# A minibinder for a LysR substrate-binding domain

A phenylalanine on the target's first strand sat in the middle of this site, with binder side chains gathered around it. The target was a LysR substrate-binding domain-containing protein from Salipiger, and the starting design was a 63-residue minibinder. Nothing here was measured: every structure and every effect on binding was computed.

Target sequence: MRILFVQKDASPARALRDGLCDLELGILRDTAPELKVQRLLTDHFVGVVRAGHPLAGQDITARDFAESDSIVSILHQPADFTHVVDRALAGIGLKRRRTFQVPSFLVALSMAQQSDLVAVVPQSYARMERRRMTALGLPGPEIFELPFDTGEIVISLIWHPRMDSDLANRWLRELVRECTRLVGQDEIAA

Starting binder: MFEVDVPFKPESINFEVEAEPVPDPGDPDGYLLEATVTNLNTGEVQDIVFPIFEDKRFILEKD

In silico complex, binder last:
Amino acid sequence: MRILFVQKDASPARALRDGLCDLELGILRDTAPELKVQRLLTDHFVGVVRAGHPLAGQDITARDFAESDSIVSILHQPADFTHVVDRALAGIGLKRRRTFQVPSFLVALSMAQQSDLVAVVPQSYARMERRRMTALGLPGPEIFELPFDTGEIVISLIWHPRMDSDLANRWLRELVRECTRLVGQDEIAA
Amino acid sequence: MFEVDVPFKPESINFEVEAEPVPDPGDPDGYLLEATVTNLNTGEVQDIVFPIFEDKRFILEKD
């Protein structure tokens, strides 16, 4: 057996329905009612700054955050995309003063650790980076809860009902579920 | 596209796994999972590296 990992497009329901893929892992979004969904992990966005940053260890207001220079990951987003952070800030009459655009959360984490910029990434990414830096004997990033609500991120498995009893698909679903449990234990218990 | 060969045949959900996340050099939004899978029926061991974050689809190519 071979497992191919391919990039998602904007139409996950069609890909599963048409048999173009056998399993999907990612953030739970709108999905077709016939598809099978198993929730694996709940996550949320956090703020990340370098060790020793002026905001580290502070009670940060939404205005303090909006007046900071921040990093936005916008890769693979439609042209009319509004980041959940900017929607939350707009709901309380605030706008980010200055933003710097990067292609990924990993780049955002790297830039935050080398600057005074504030990254916004899922907590799981921030914790993985902190663990990696600790293992290298280096100061890890400082992580803080955002002073406004951006909602939850739900990581899920999605598959078509025709694959329910397929042995290879079942094996893969169970493998991904166990691996996600081992990696995301800190978030699952919440 | 990322491909992993799984040389043993999935017979049942009877395995043990040890896993560690590593940065994904090919996916700017993610980590890869390095998983060591032991088939408890045969004792066979396989290393599997796969993405665990959004924007991933799995295609199973059977024999």
């Amino acid at each position: 057996m071979r497992i191919l990992f391919v990039q998602k497009d904007a139409s996950p329901a069609r890909a599963l329905r048409d048999g173009l893929c056998d399993l999907e892992l990612g953030i739970l979004r709108d999905t077709a009612p016939e598809l099978k969904v198993q929730r694996l992990l709940t996550d949320h966005f956090v703020g990340v700054v370098r060790a020793g940053h002026p905001l580290a260890g502070q009670d940060i207001t939404a205005r303090d955050f909006a007046e900071s220079d921040s990093i936005v990951s916008i890769l693979h987003q439609p042209a009319d995309f509004t980041h959940v952070v900017d929607r939350a800030l707009a709901g309380i009459g605030l706008k980010r003063r200055r933003t710097f655009q990067v292609p990924s959360f990993l780049v955002a984490l790297s830039m935050a650790q080398q600057s005074d910029l504030v990254a916004v990434v899922p907590q799981s990414y921030a914790r993985m980076e902190r663990r990696r830096m600790t293992a290298l004997g280096l100061p890890g990033p400082e992580i803080f809860e955002l002073p406004f609500d951006t909602g939850e991120i739900v990581i899920s498995l999605i598959w078509h009902p025709r694959m329910d009893s397929d042995l290879a698909n079942r094996w893969l679903r169970e493998l991904v579920r166990e691996c996600t449990r081992l990696v995301g234990q800190d978030e699952i218990a919440a | 596209m990322f491909e992993v060969d799984v040389p043993f045949k999935p017979e049942s959900i009877n395995f043990e796994v040890e896993a560690e996340p590593v940065p994904d050099p090919g996916d700017p939004d993610g980590y890869l999972l390095e998983a060591t899978v032991t088939n408890l029926n045969t004792g066979e061991v396989q290393d599997i590296v796969f993405p665990i974050f959004e924007d991933k689809r799995f295609i199973l190519e059977k024999d």

The binder paired its first and last strands with the target's first strand and laid its sheet against the helix carrying the target's Trp171. Each mutant was compared with the current lead, initially the starting design. Mutations always refer to the binder.

## The strand pairing and the Trp171 helix

The first mutant combined Phe2Met and Leu60His. Phe2 had paired with and packed against target Phe5, while Leu60 lay among target Ile3, Ala168 and Leu172. Predicted affinity was lost as a result. No reliable pose emerged, but a polar ring may have suited those greasy surroundings poorly.

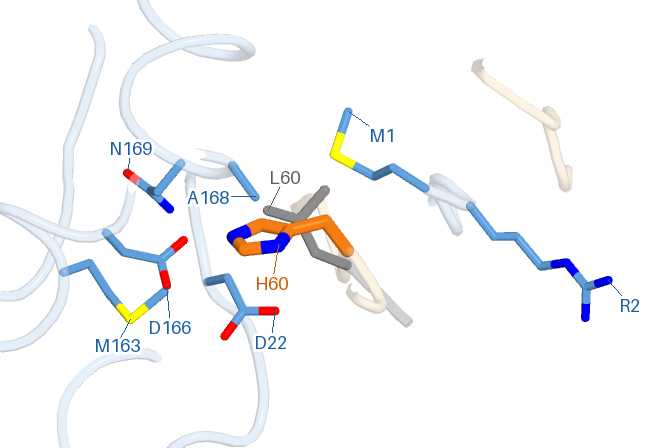
Leu60His near target Asp22, Ala168 and Asn169, with the old side chain gray, the new one orange and target residues blue. Only one of the repeated predictions is pictured each time, with dashes for its possible hydrogen bonds; the text counts only contacts that most of the models share.

Phe15Lys and Leu60Arg replaced that same leucine and a ring resting on target Trp171, Glu174 and Leu175. The modelled grip loosened greatly. The complex could not be placed with confidence; burying a charge at either position would probably have been costly.

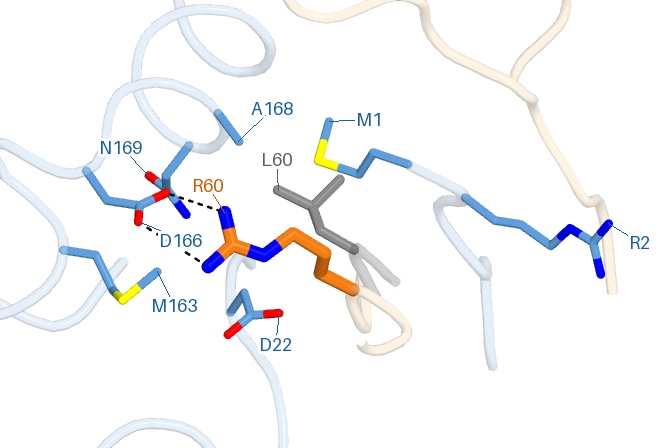
Leu60Arg near target Asp22, Asp166 and Asn169.

Phe15His changed the ring beside target Trp171, and Asp29Asn changed a loop residue with no steady target contact. Predicted binding deteriorated. The pose was again uncertain, with the smaller, more polar histidine the likelier cause.

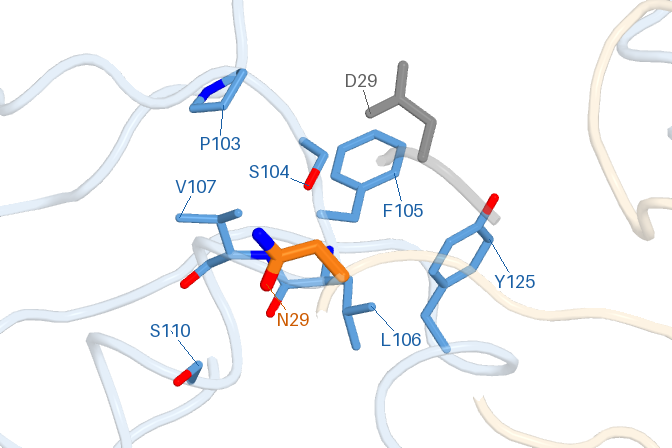
Asp29Asn, laid onto the earlier design's pose, near target Leu106 and Ser110.

Asp5Met removed a salt bridge to target Arg2, while Phe15Val shortened the side chain on the target helix. Binding was provisionally predicted to fall. Without a dependable pose, the loss of the charge pair could not be separated from the loss of the ring. The starting design remained the current lead.

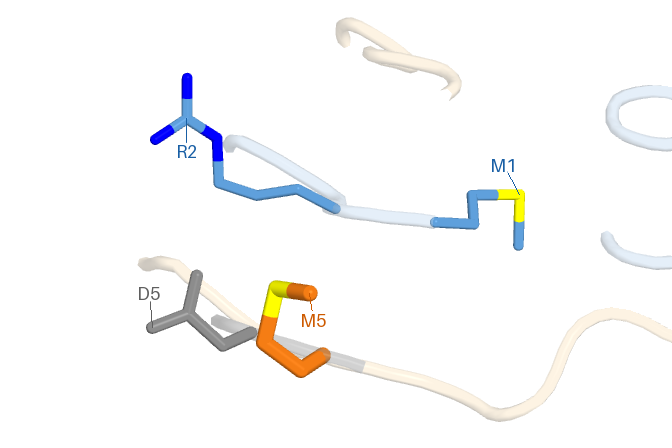
Asp5Met beside target Met1 and Arg2.

## The binder's last strand

Lys56Tyr and Arg57Gln came next. Lys56 had made only backbone contact with target Leu25, whereas Arg57 formed salt bridges with target Asp9 and Glu24. Predicted affinity was gained, and this mutant became the current lead. Tyr56 kept the backbone bond and packed on target Phe5. Gln57 hydrogen-bonded to target Glu24 and the backbone of target Asp9 and Pro12. Added aromatic packing, well-placed neutral hydrogen bonds or both may have outweighed the lost salt bridges.

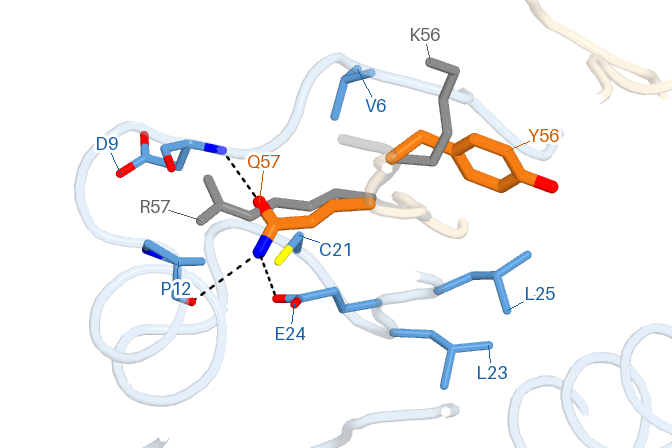
Arg57Gln and Lys56Tyr among target Asp9, Pro12, Glu24 and Leu25.

Met1Val altered a residue lying on target Leu4 and Val6, and Leu60Ile reshaped the one against target Ala168 and Leu172. The modelled grip tightened greatly, and both mutations joined the current lead. Each kept the contacts just named, while binder Phe53 gained packing on target Phe5 and Leu25. Valine and isoleucine favor extended backbones and may have steadied the pairing, although neither was tested alone.

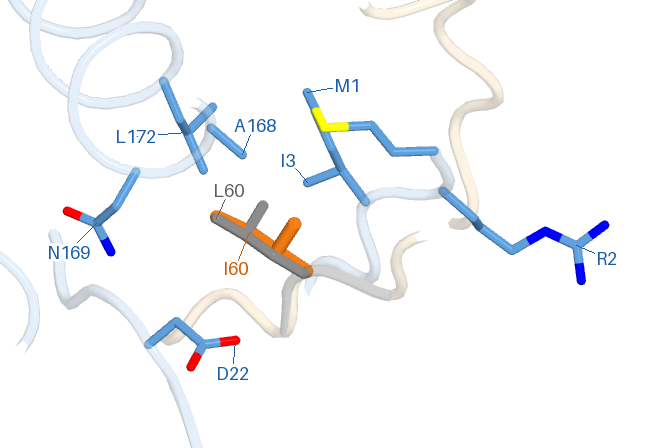
Leu60Ile among target Asp22, Ala168, Asn169 and Leu172.

Phe8Trp enlarged a ring touching target Met1, Leu167, Ala168 and Trp171, and Tyr56Lys took away the tyrosine on target Phe5. Predicted binding deteriorated sharply. Trp8 retained only target Trp171, and Lys56 only its backbone bond. This fitted a useful role for Tyr56, though a poor tryptophan fit could also have explained it.

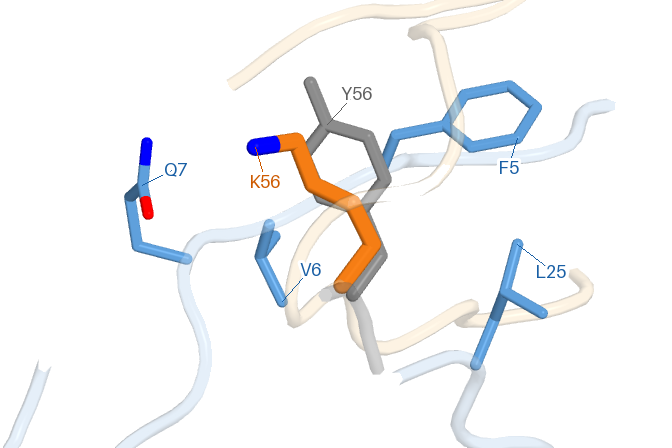
Tyr56Lys near target Phe5 and Leu25.

## The sheet and its adjoining loops

Leu32Val changed a residue with no lasting target contact, and Leu33Val shortened one packed on target Cys179. The prediction pointed to reduced binding. Val33 still reached that cysteine and Val32 stayed clear of the target, so the contacts offered little explanation.

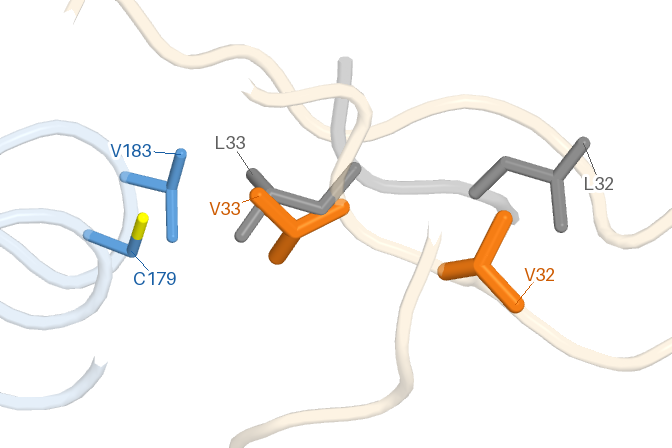
Leu33Val and Leu32Val, with target Cys179 and Val183.

Glu3Phe and Glu61Lys removed acids near target Arg2: Glu3 had formed a salt bridge with it, and Glu61 had paired with its backbone. The result was a loss of predicted affinity. Phe3 packed on target Arg2 and Leu4, and Lys61 kept the backbone pairing. Losing negative charge beside the arginine plausibly cost more than the new packing returned.

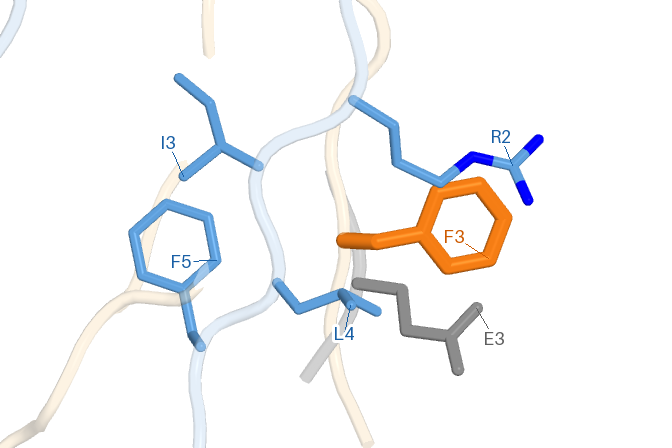
Glu3Phe beside target Arg2 and Leu4.

Phe2Trp and Glu54Trp enlarged residues resting on target Phe5 and Tyr125, respectively. The modelled grip loosened markedly. Trp2 kept its contacts, and Trp54 added target Leu25, Ser124 and Ile155, but binder Phe8 left target Trp171 and binder Tyr31 lost its hydrogen bond to target Arg132. The extra bulk may have shifted the binder.

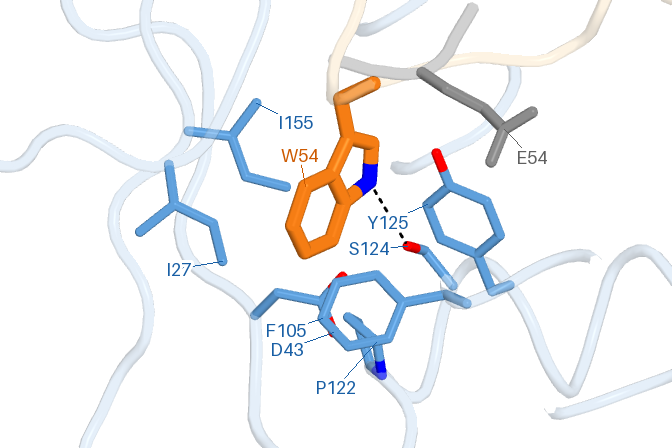
Glu54Trp among target Ser124, Tyr125 and Ile155.

Val1Tyr replaced the valine on target Leu4 and Val6, while Asp55Trp replaced an acid bonded to target Lys8 and the backbone of target Ile27. Predicted binding remained comparable, and the current lead stood. Tyr1 kept the same partners. Trp55 exchanged those polar bonds for packing on target Phe105, Pro122 and Ile155, among others, while binder Phe8 lost target Met1, Leu167 and Ala168. Gains and losses may have cancelled.

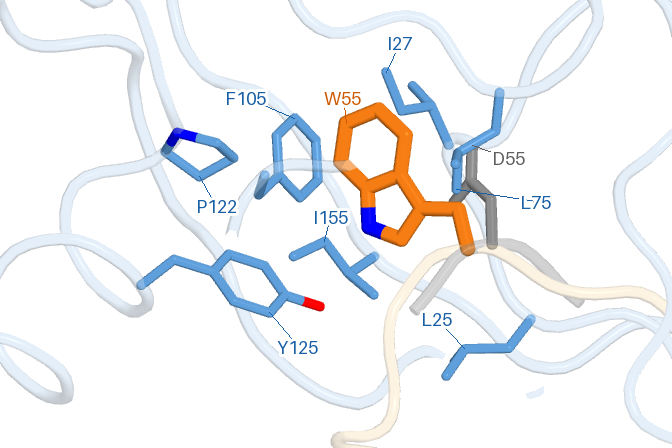
Asp55Trp near target Ile27, Phe105, Pro122 and Ile155.

Phe53Ala removed a ring packed on target Phe5, Leu25, Val176 and Cys179, and Ile60Met lengthened the residue beside target Leu172. Binding was predicted to drop steeply. Ala53 kept only a backbone bond to target Tyr125, whereas Met60 held its contacts and added target Met1. The vacated hydrophobic space was the more obvious suspect.

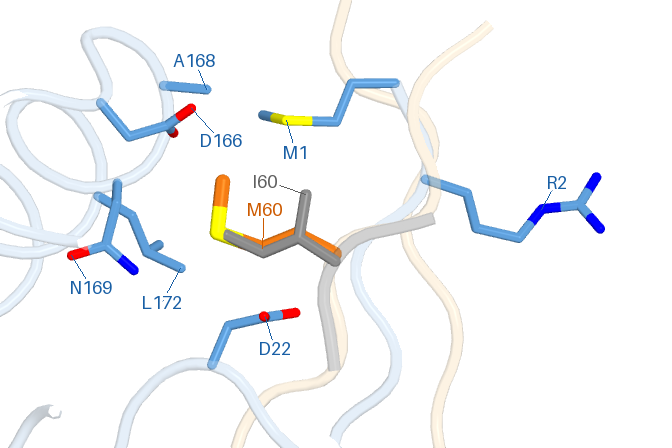
Ile60Met among target Met1, Asp22, Ala168 and Leu172.

## The surface from Phe5 to Trp171 on the target

Asp5Leu gave up the salt bridge to target Arg2, and Phe50Asn replaced a ring spanning target Phe5 and Leu175. Much predicted affinity was lost. No trustworthy pose was obtained; a small amide between hydrophobic residues probably compounded the missing charge pair.

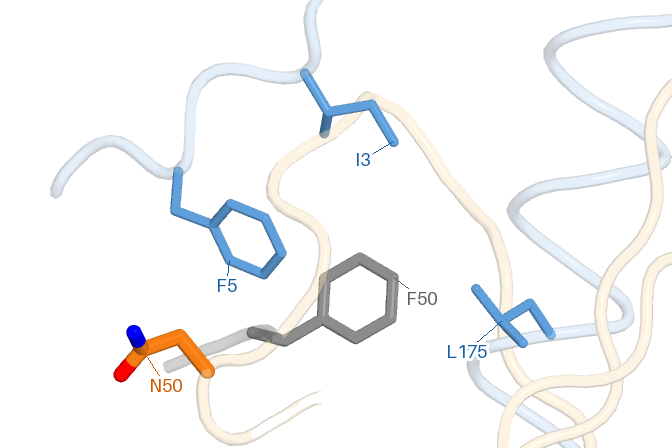
Phe50Asn, laid onto the earlier design's pose, near target Ile3, Phe5 and Leu175.

Val1Glu put a charge where valine had touched target Leu4 and Val6. Its companion, Val4Ala, trimmed a residue that packed on target Phe5 and paired with target Ile3. The modelled grip loosened substantially. Glu1 only grazed the target, and Ala4 still touched target Phe5 but lost the backbone bond, suggesting that the strand pairing had frayed.

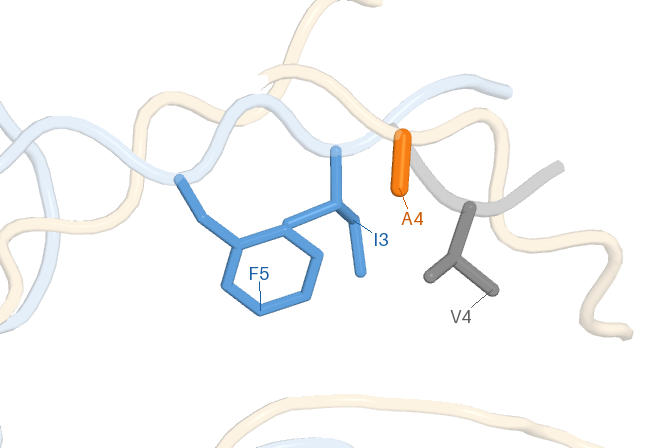
Val4Ala beside target Ile3 and Phe5.

Ala35Val enlarged a residue just brushing target Cys179, and Ile48Ala shortened one lying on target Trp171. Computed binding deteriorated. Val35 now packed on the cysteine, but Ala48 lost steady contact and binder Phe8 slipped from target Met1, Leu167 and Ala168. The small gain apparently did not cover those losses.

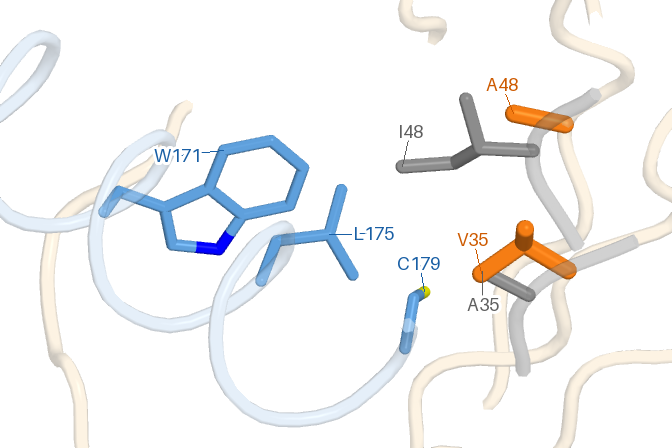
Ala35Val and Ile48Ala facing target Trp171, Leu175 and Cys179.

Phe15Val and Pro51Trp altered the ring on target Trp171 and Leu175 and the proline on target Phe5. The prediction indicated greatly reduced binding. The pose was unresolved, so thinner packing on the helix and crowding at the phenylalanine both remained possible causes.

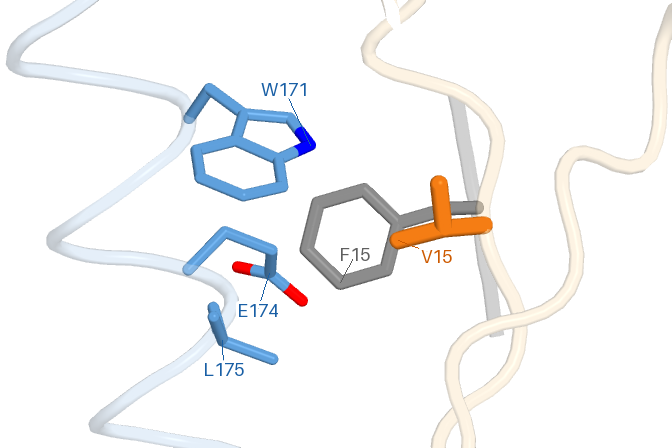
Phe15Val opposite target Trp171, Glu174 and Leu175.

## The interface as a whole

The best design carried Met1Val, Lys56Tyr, Arg57Gln and Leu60Ile. It had a confidently modelled interface and was predicted to bind far better than the start.

Final binder: VFEVDVPFKPESINFEVEAEPVPDPGDPDGYLLEATVTNLNTGEVQDIVFPIFEDYQFIIEKD

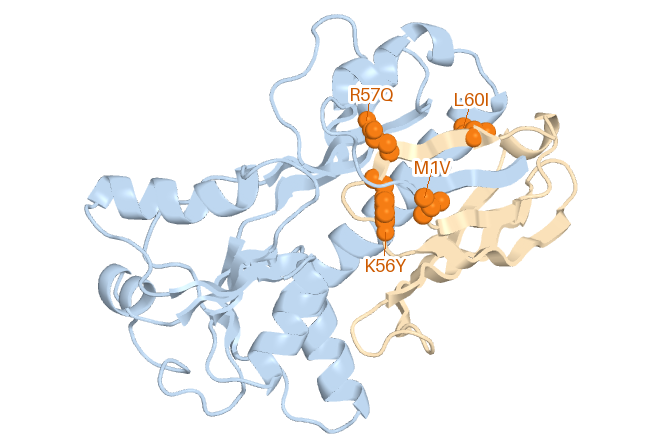
The final complex, with the target pale blue, the binder pale orange and side chains that differ from the start as orange spheres.

Because mutations came in pairs, preferences at single positions remained inferences. The predictions favored paired backbones along the target's first strand and hydrophobic cover for target Phe5, supplied by binder Phe2, Val4, Phe50, Pro51, Phe53, Tyr56 and Phe58. On the target's Trp171 helix, they favored binder Phe8, Phe15 and Ile48, with a branched isoleucine at position 60. Binder position 1 suited an uncharged residue such as valine. Among polar contacts, they favored acids at binder positions 3 and 5 facing target Arg2, and glutamine at 57 beside target Glu24.

The changes to avoid, on these predictions, were polar or charged residues at binder positions 15, 50 and 60, and smaller side chains at 4, 15, 48 and 53. Added tryptophans also deserved caution: even where they reached new target surface, no mutant carrying one improved predicted binding.